# Shaping a nanobody against a DUF971 protein

The starting design is a nanobody modelled against a DUF971 domain-containing protein from Chitinibacteraceae. Every structure and binding effect here is a prediction and may be mistaken.

Target: MNPVQLELTPKVLRVSWADLRAEFSFPQLRAECRCTECQAAWLQGEKPDIQPGLVVRDITLIGYYAIQLHFSDGHERGIFPWDYLYKLAINH

Starting nanobody: QVQLQESGGGLVQAGGSLRLSCAASGRLSNFKPVGWFRQAPGTEREFVAAIDVFFGSTYYADSVKGRFTISIDKAKNTVYLQMNSLKPEDTAVYYCAARSLSDTSGEYDYWGQGTQVTVSS

The two are predicted to dock like this:
């Protein structure tokens, strides 16, 4: 499900769908990254090492289905599909 | 209220195969990963394999790579562990575990009761 609005602020990513608005903190998004580098630790249930003051510096659109988040710790390969973000939002 | 129930354990000869099942009482789409752990007497519980429910990617402990396969059937709300080429060292209680979508800790927080696997020489 594609959002109608996306807003990156200094502290959160806001995503709005027709039926739902959600805010995602940057530590939350970083902990949910499932790129190749994060996959093994994430699947093993290892706690992520999230630096204080972590931010998302930039967002790259990946087709019409996802965004790539560029974190200030240099971690830039995480892809976040809109459907995944929606599932995270409805399970708060 | 989500419950995980393992089945398929038993006694098998070395070199044999077993398939473990983990049935969830809730929808599997409500979990981030589902995985298998095992514990032999006198040891710490160890990771075996996990599958990412959303992306479908898998990860295996080195000791089981090439022998075990984790899979998911979302229609049956069940995760499987196919165990081939079993060794006596695989003898353990096997636990299904999951992390919910609402979990913020990064740790597995739902656990089944376990199923015994015994591999005889």
């Amino acid at each position: 499900m594609n959002p109608v609005q996306l807003e990156l602020t200094p502290k959160v990513l806001r995503v709005s769908w027709a039926d739902l608005r959600a805010e995602f903190s940057f530590p939350q998004l970083r902990a949910e990254c499932r790129c190749t580098e994060c996959q093994a630790a994430w699947l093993q249930g290892e706690k992520p090492d999230i630096q204080p003051g972590l931010v998302v510096r930039d967002i790259t659109l990946i087709g019409y289905y996802a965004i790539q988040l560029h974190f200030s710790d240099g971690h830039e390969r995480g892809i976040f599909p809109w459907d995944y973000l929606y599932k995270l939002a409805i399970n708060h | 209220q989500v419950q995980l129930q393992e089945s398929g354990g038993g006694l098998v000869q070395a070199g044999g195969s077993l398939r473990l099942s983990c049935a969830a009482s809730g929808r599997l789409s409500n979990f981030k990963p589902v995985g298998w752990f095992r514990q032999a007497p006198g040891t710490e519980r160890e990771f075996v394999a996990a599958i990412d429910v959303f992306f479908g990617s898998t990860y295996y402990a080195d000791s089981v790579k090439g022998r075990f396969t984790i899979s998911i059937d979302k229609a049956k709300n069940t995760v499987y562990l196919q165990m081939n080429s079993l060794k006596p060292e695989d003898t353990a209680v096997y636990y299904c575990a999951a992390r919910s979508l609402s979990d913020t800790s990064g740790e597995y927080d739902y656990w089944g009761q376990g199923t015994q696997v015994t591999v005889s020489s």

Numbering runs sequentially along each chain, without an antibody scheme. All three binding loops of the nanobody meet the target. CDR1 rests on target Trp42 and forms a salt bridge with Glu32. CDR2 stretches from target Arg34 and the Gln39–Gln44 helix to a patch around Pro81 and Tyr84. CDR3 hydrogen-bonds to the target backbone at Trp42 and Leu43 and reaches Lys87 and Asn91.

Each variant carries nanobody mutations made on the current lead, the best design so far.

## Asp52Asn + Glu107Gln + Tyr108Pro

Asp52 forms a salt bridge with target Arg34, Glu107 grazes target Gly45, and Tyr108 hydrogen-bonds to the target's Leu43 backbone. Would this variant lose grip?

Yes, its predicted grip loosens sharply, and no reliable pose emerges. Asparagine lacks the charge for the bridge and proline lacks tyrosine's hydrogen-bond donors, so either could be responsible.

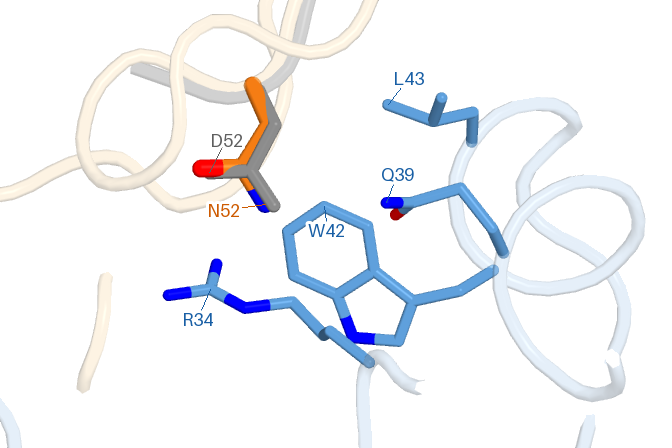
Asp52Asn laid onto the earlier pose near target Arg34 and Trp42, with the old side chain gray, the new one orange and target residues blue. Here and below, any dashes link polar atoms that lie close in one sampled model; the text goes by what most predictions agree on, which may be fewer bonds.

## Phe31Ser + Ser57Asn + Asp103Ser

Phe31 has no steady target contact, Ser57 hydrogen-bonds to target Gln39, and Asp103 brushes target Glu32. Is this variant a stronger or weaker binder?

Weaker, by prediction. Asn57 keeps the hydrogen bond and Ser31 skims the target, but the nanobody's Lys32 and Phe54 lose their packing on target Glu32 and Pro81, respectively. The loops may sit less snugly, though no single mutation can be blamed.

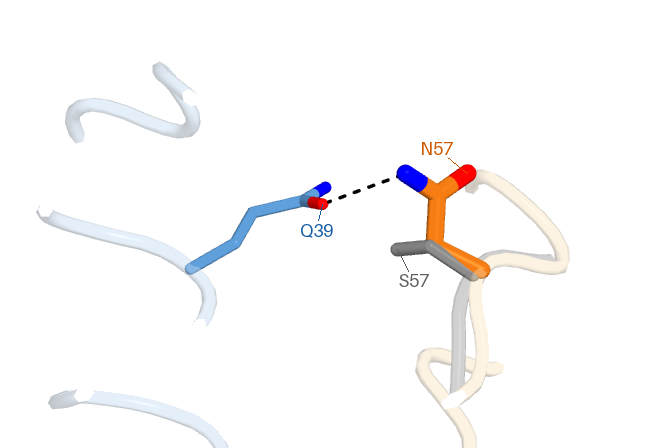
Ser57Asn beside target Gln39.

## Phe54Leu + Phe55Ser + Tyr108Met

Phe54 lies against target Pro81, Asp83, Tyr84 and Lys87, Phe55 against Arg34 and Pro81, and Tyr108 against Leu43 and Gly45. If we replace all three rings, does binding go down?

Yes, predicted binding drops steeply, leaving no dependable pose. Losing so much flat packing surface, along with tyrosine's hydroxyl, is a plausible cause.

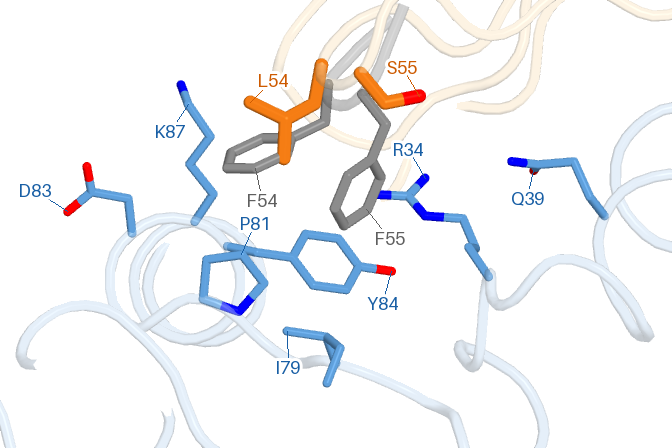
Phe54Leu + Phe55Ser laid onto the earlier pose near target Arg34, Pro81 and Tyr84.

## Ser29Ala + Asn30Arg + Asp52Arg

Ser29 just reaches target Lys87, Asn30 makes no lasting contact, and Asp52 pairs with target Arg34. What are these mutations likely to do to binding?

Likely diminish it greatly: the complex cannot be placed with confidence. The main suspect is Arg52, which would put a bulky positive group beside the target's own arginine.

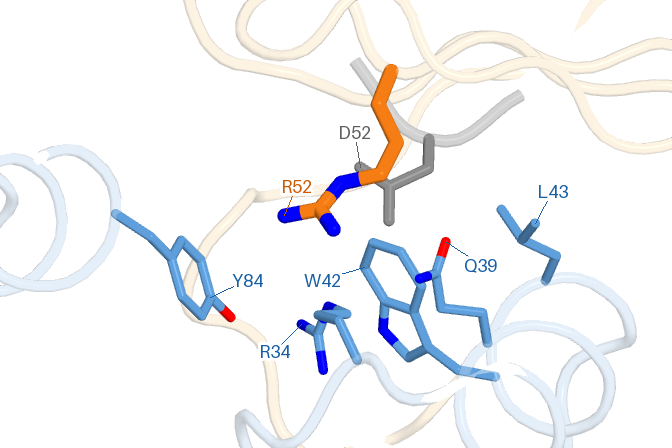
Asp52Arg near target Arg34, Gln39 and Trp42.

## Arg99Tyr

Arg99 lies against target Trp42 and hydrogen-bonds to its backbone. Would a tyrosine here cost the nanobody its grip?

Yes, the predicted grip is far looser, with no convincing pose. A rigid ring probably cannot copy the way arginine's flexible chain follows the tryptophan while delivering a donor to the backbone.

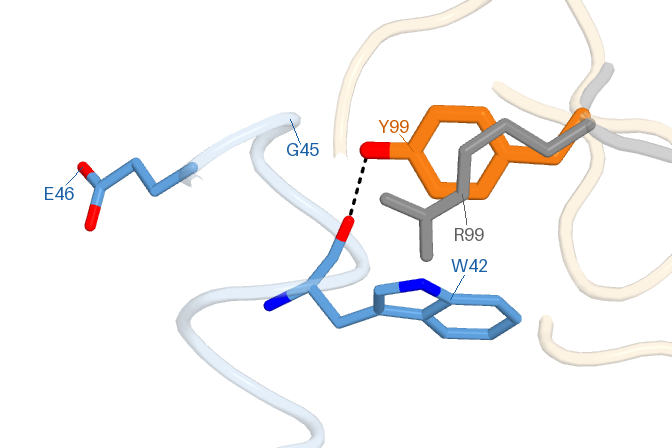
Arg99Tyr near target Trp42, Gly45 and Glu46.

## Asp52Gly

Besides bridging to target Arg34, Asp52 touches target Trp42. Is the glycine variant stronger or weaker than the current lead?

Far weaker in the prediction, and without a trustworthy pose. This mutation stands alone, so the aspartate itself matters, probably because it supplies a counter-charge for Arg34. Glycine may also loosen the loop.

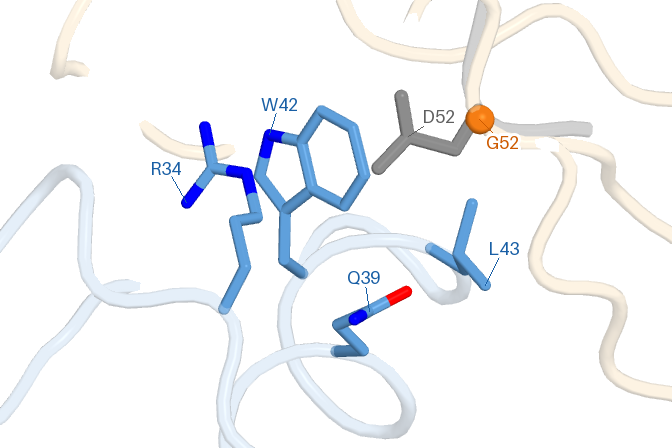
Asp52Gly near target Arg34 and Trp42.

## Glu107Gln

Glu107 only grazes target Gly45. If we swap its acid for an amide, does binding go down?

No, predicted binding goes up, and this variant becomes the current lead. Gln107 still only grazes Gly45, while neighboring Tyr108 gains packing on target Gln44. Removing a negative charge near target Glu46 may ease repulsion. The first variant's loss therefore probably came from its other mutations.

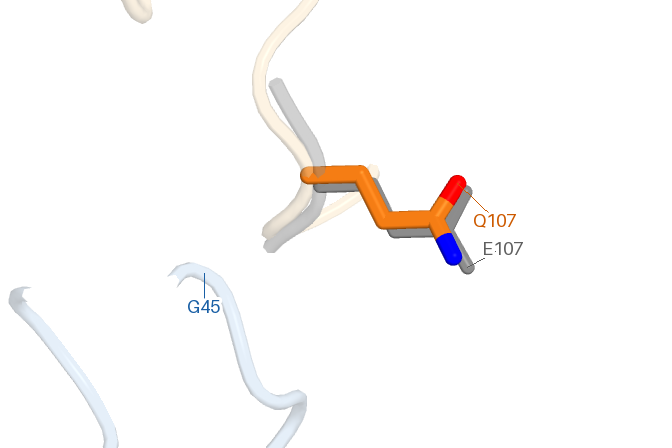
Glu107Gln beside target Gly45.

## Gly106Tyr

Gly106 lightly touches target Gly45 and Glu46. What is a tyrosine likely to do here?

Likely diminish binding. The ring packs on target Ala31, Lys47 and Pro48, but the nanobody's Lys32, Phe54 and Tyr108 lose packing on target Glu32, Pro81 and Gln44, respectively. In this setting, making room for the ring seems to cost more than it earns.

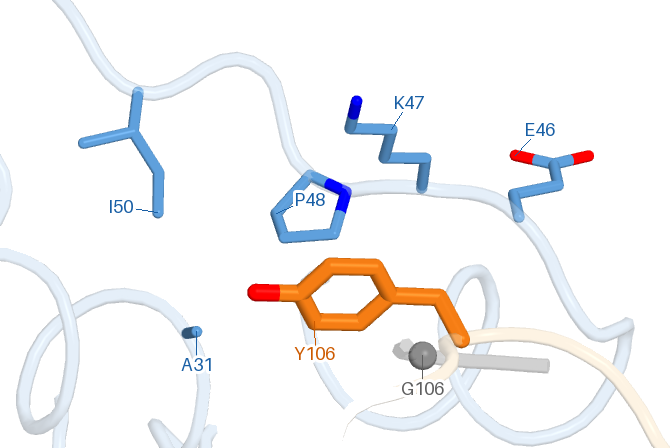
Gly106Tyr near target Ala31, Lys47 and Pro48.

## Asp52Glu + Phe54Asn + Ser57Thr

Asp52 bridges to target Arg34, Phe54 covers the target's Tyr84 patch, and Ser57 hydrogen-bonds to target Gln39. Would this variant lose grip?

Yes, its predicted grip loosens greatly, and the pose becomes uncertain. Glutamate keeps the charge but may be too long, while asparagine gives up a broad nonpolar face. Their effects cannot be separated from threonine's.

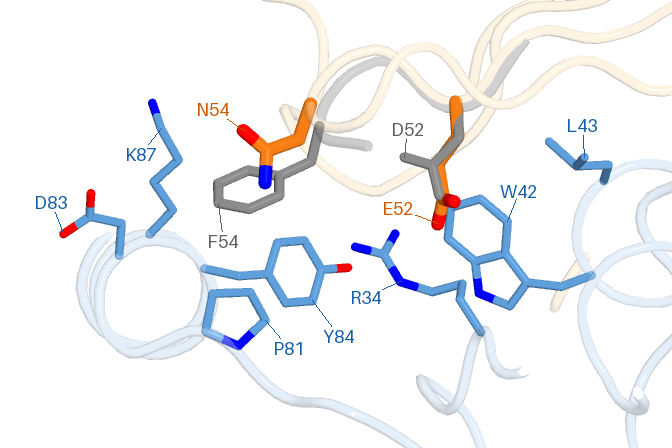
Phe54Asn + Asp52Glu laid onto the earlier pose near target Arg34, Pro81 and Tyr84.

## Pro33Ala + Gly106Tyr + Gln107Lys

Pro33 rests on target Trp42, while Gly106 and Gln107 skim the target loop around Gly45. Is this variant stronger or weaker?

Stronger, as modelled, and all three mutations pass into the current lead. Ala33 still meets Trp42, and Tyr106 now packs on target Glu46, Lys47 and Pro48. Nanobody Ser57, Arg99 and Ser102 add packing on target Gln39, Trp42 and Asn91, respectively, though Tyr108 leaves Gln44.

Tyrosine alone was unfavorable, so its companions matter. Alanine may let the loops settle differently, or lysine may suit the nearby target Glu46, although it shows no salt bridge.

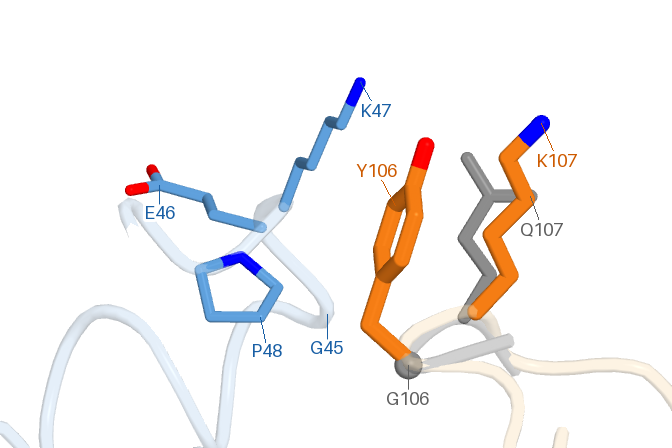
Gly106Tyr + Gln107Lys beside target Gly45, Glu46, Lys47 and Pro48.

## Arg99Phe

Arg99 both packs on target Trp42 and bonds to its backbone. If we introduce phenylalanine, does binding go down?

Yes, predicted binding falls a long way. Phe99 still packs on Trp42 but cannot make the hydrogen bond. Despite new hydrogen bonds elsewhere, nanobody Phe54 loses target Pro81 and Lys87, and nanobody Lys32 comes close to the like-charged target Arg34. Packing alone seems insufficient at position 99.

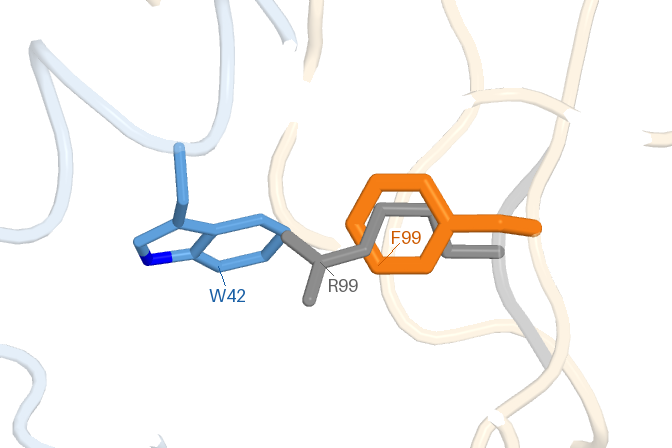
Arg99Phe against target Trp42.

## Ala33Thr + Tyr59Leu + Tyr106Leu

Ala33 touches target Trp42, Tyr59 lies on target Ala40, Leu43 and Gln44, and Tyr106 covers target Glu46 to Pro48. What is this combination likely to do?

Likely diminish binding severely, as no credible pose is found. Branched threonine might crowd the tryptophan, or a leucine might fail to replace a ring's surface. This variant cannot tell us which.

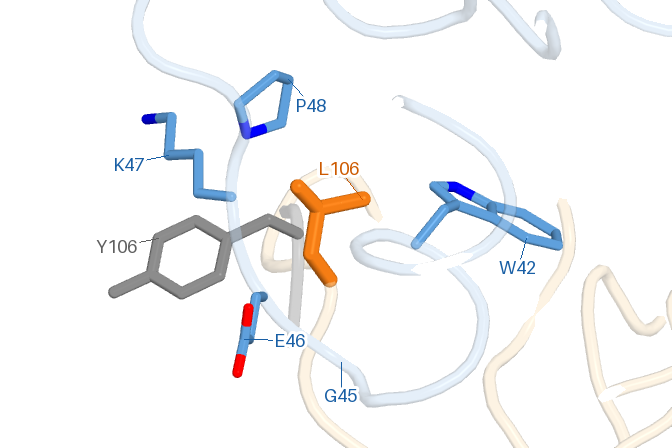
Tyr106Leu near target Glu46, Lys47 and Pro48.

## Arg99Gln + Ser102Pro + Tyr108Arg

Arg99 and Tyr108 hydrogen-bond to the target backbone at Trp42 and Leu43, and Ser102 touches target Asn91. Would the grip suffer?

Yes, it is predicted to loosen drastically, with no settled pose. Glutamine and arginine can donate hydrogen bonds, but their reach and shape differ from those of the residues they replace. Proline may also distort CDR3.

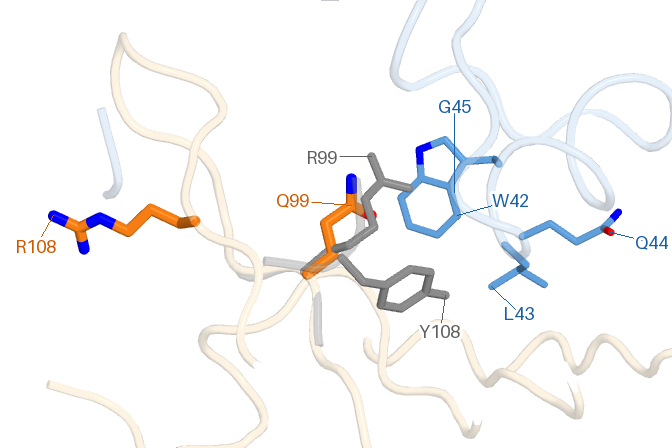
Arg99Gln + Tyr108Arg laid onto the earlier pose along target Trp42 to Gly45.

## Phe31Leu

Phe31 makes no steady contact with the target. Is the leucine variant stronger or weaker than the current lead?

It is predicted to be stronger, and it takes over as the current lead. Leu31 makes no steady contact either, so the contacts do not explain the gain. An effect on the shape of CDR1 is one possibility.

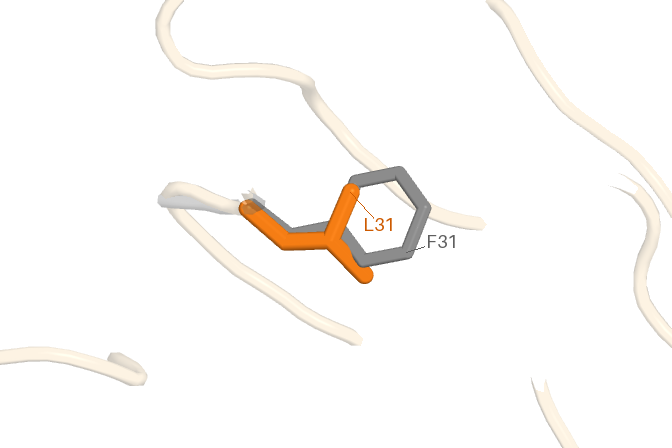
Phe31Leu, with no target residue close enough to be drawn.

## Lys32Asp + Phe54Leu + Ser102Gly

Nanobody Lys32 bridges to target Glu32, Phe54 covers the target's Tyr84 patch, and Ser102 touches target Asn91. If we introduce these mutations, does binding go down?

Yes, predicted binding drops heavily. Asp32 finds a salt bridge with target Arg34 but sits near the like-charged Glu32. Leu54 keeps target Tyr84 and Lys87 while losing Pro81 and Asp83, and Gly102 loses steady contact. Repulsion and thinner packing probably outweigh the new bridge.

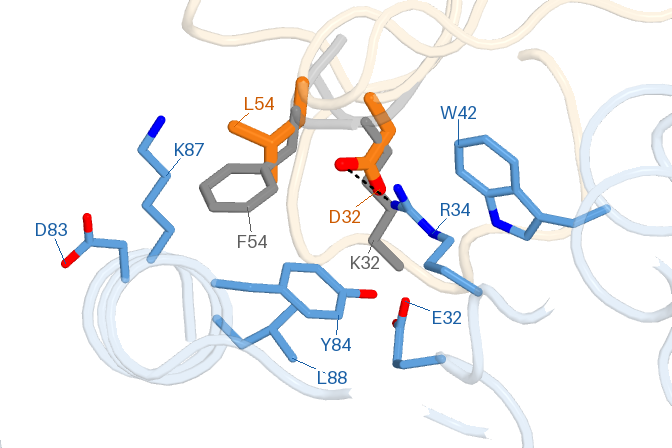
Phe54Leu + Lys32Asp near target Glu32, Arg34, Tyr84 and Lys87.

## Tyr59Leu

Tyr59 lies on target Ala40, Leu43 and Gln44. What is leucine alone likely to do?

Likely very little, and the current lead stays. Leu59 touches the same residues, and nanobody Tyr108 regains target Gln44. Nonpolar bulk appears sufficient on this helix face, which shifts suspicion for the earlier loss toward Ala33Thr or Tyr106Leu.

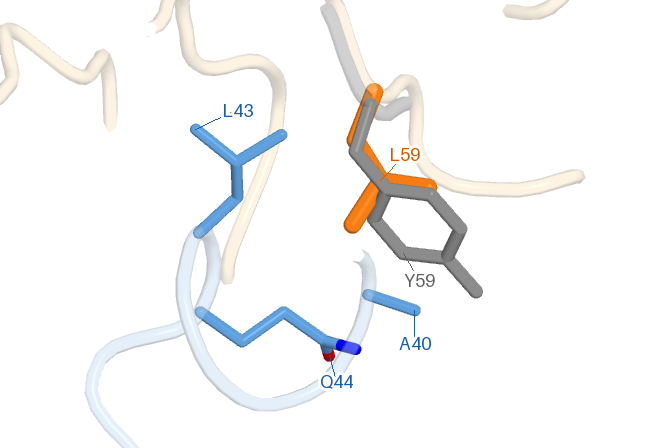
Tyr59Leu against target Ala40, Leu43 and Gln44.

## Phe55Asn

Phe55 packs on target Arg34, Pro81 and Tyr84. Would the asparagine variant lose grip?

No, its predicted grip stays about the same, and the current lead is kept. Asn55 has no steady contact and nanobody Ser57 loses packing on target Gln39, while Tyr108 picks up target Gln44. The ring apparently contributes less than its contacts suggest.

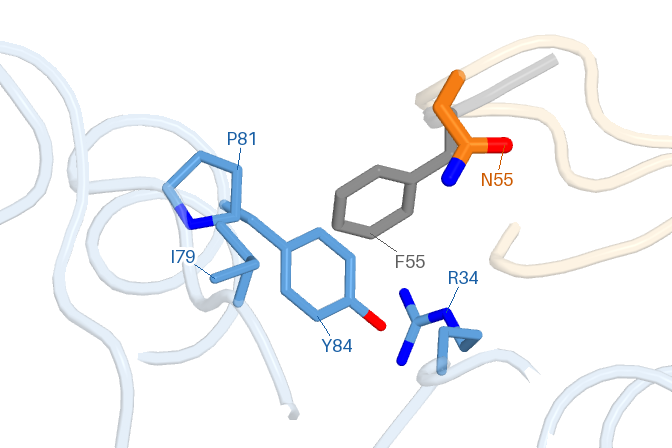
Phe55Asn near target Arg34, Pro81 and Tyr84.

## Lys32Val + Phe55Arg + Leu101Ser

Nanobody Lys32 pairs with target Glu32, Phe55 touches target Arg34, Pro81 and Tyr84, and Leu101 rests on target Lys87 and Asn91. Is this variant stronger or weaker?

Much weaker, by prediction, and the pose shifts. Val32 cannot form the salt bridge, Ser101 loses steady contact, and Arg55 lies against the like-charged Arg34. Nanobody Asp52 loses its bridge to Arg34, and Phe54 slips off target Pro81 and Asp83. Repulsion and lost anchors may both contribute.

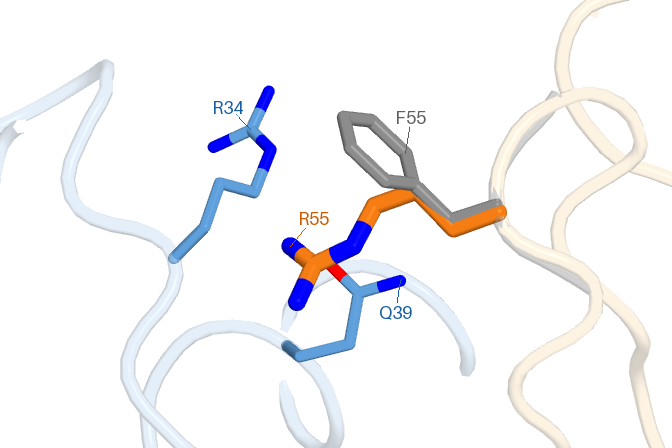
Phe55Arg near target Arg34 and Gln39, with the old binder laid onto the new pose.

## What the target asks of a binder

The best design carries Phe31Leu + Pro33Ala + Gly106Tyr + Glu107Lys. It is predicted to bind far better than the start, with a confidently modelled interface.

Final nanobody: QVQLQESGGGLVQAGGSLRLSCAASGRLSNLKAVGWFRQAPGTEREFVAAIDVFFGSTYYADSVKGRFTISIDKAKNTVYLQMNSLKPEDTAVYYCAARSLSDTSYKYDYWGQGTQVTVSS

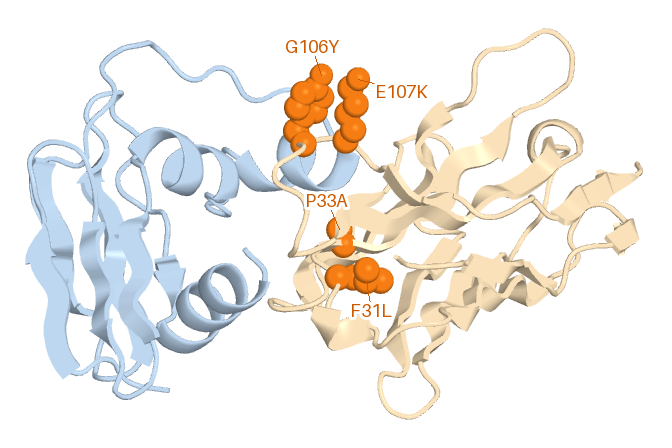
The final complex, with the target pale blue, the nanobody pale orange and side chains that differ from the start as orange spheres.

The predictions favor keeping a short acid at nanobody position 52 for target Arg34, and arginine at 99 to pack on target Trp42 and bond to its backbone. Single mutations support both. They also favor Lys32 opposite target Glu32, Phe54 on the target's Tyr84 patch, Tyr108 at the target's Leu43 backbone and Leu101 by target Lys87, although these were changed only in combinations.

The predicted gains lie around that core: leucine at 31, no negative charge at 107, and tyrosine at 106 when accompanied by Ala33 and Lys107. Position 59 accepts leucine, and 55 tolerates asparagine.

The predictions argue against rings at 99, Tyr106 on its own, and mutations that bring like charges against target Arg34 or Glu32. They favor adding contacts only where the established anchors stay in place.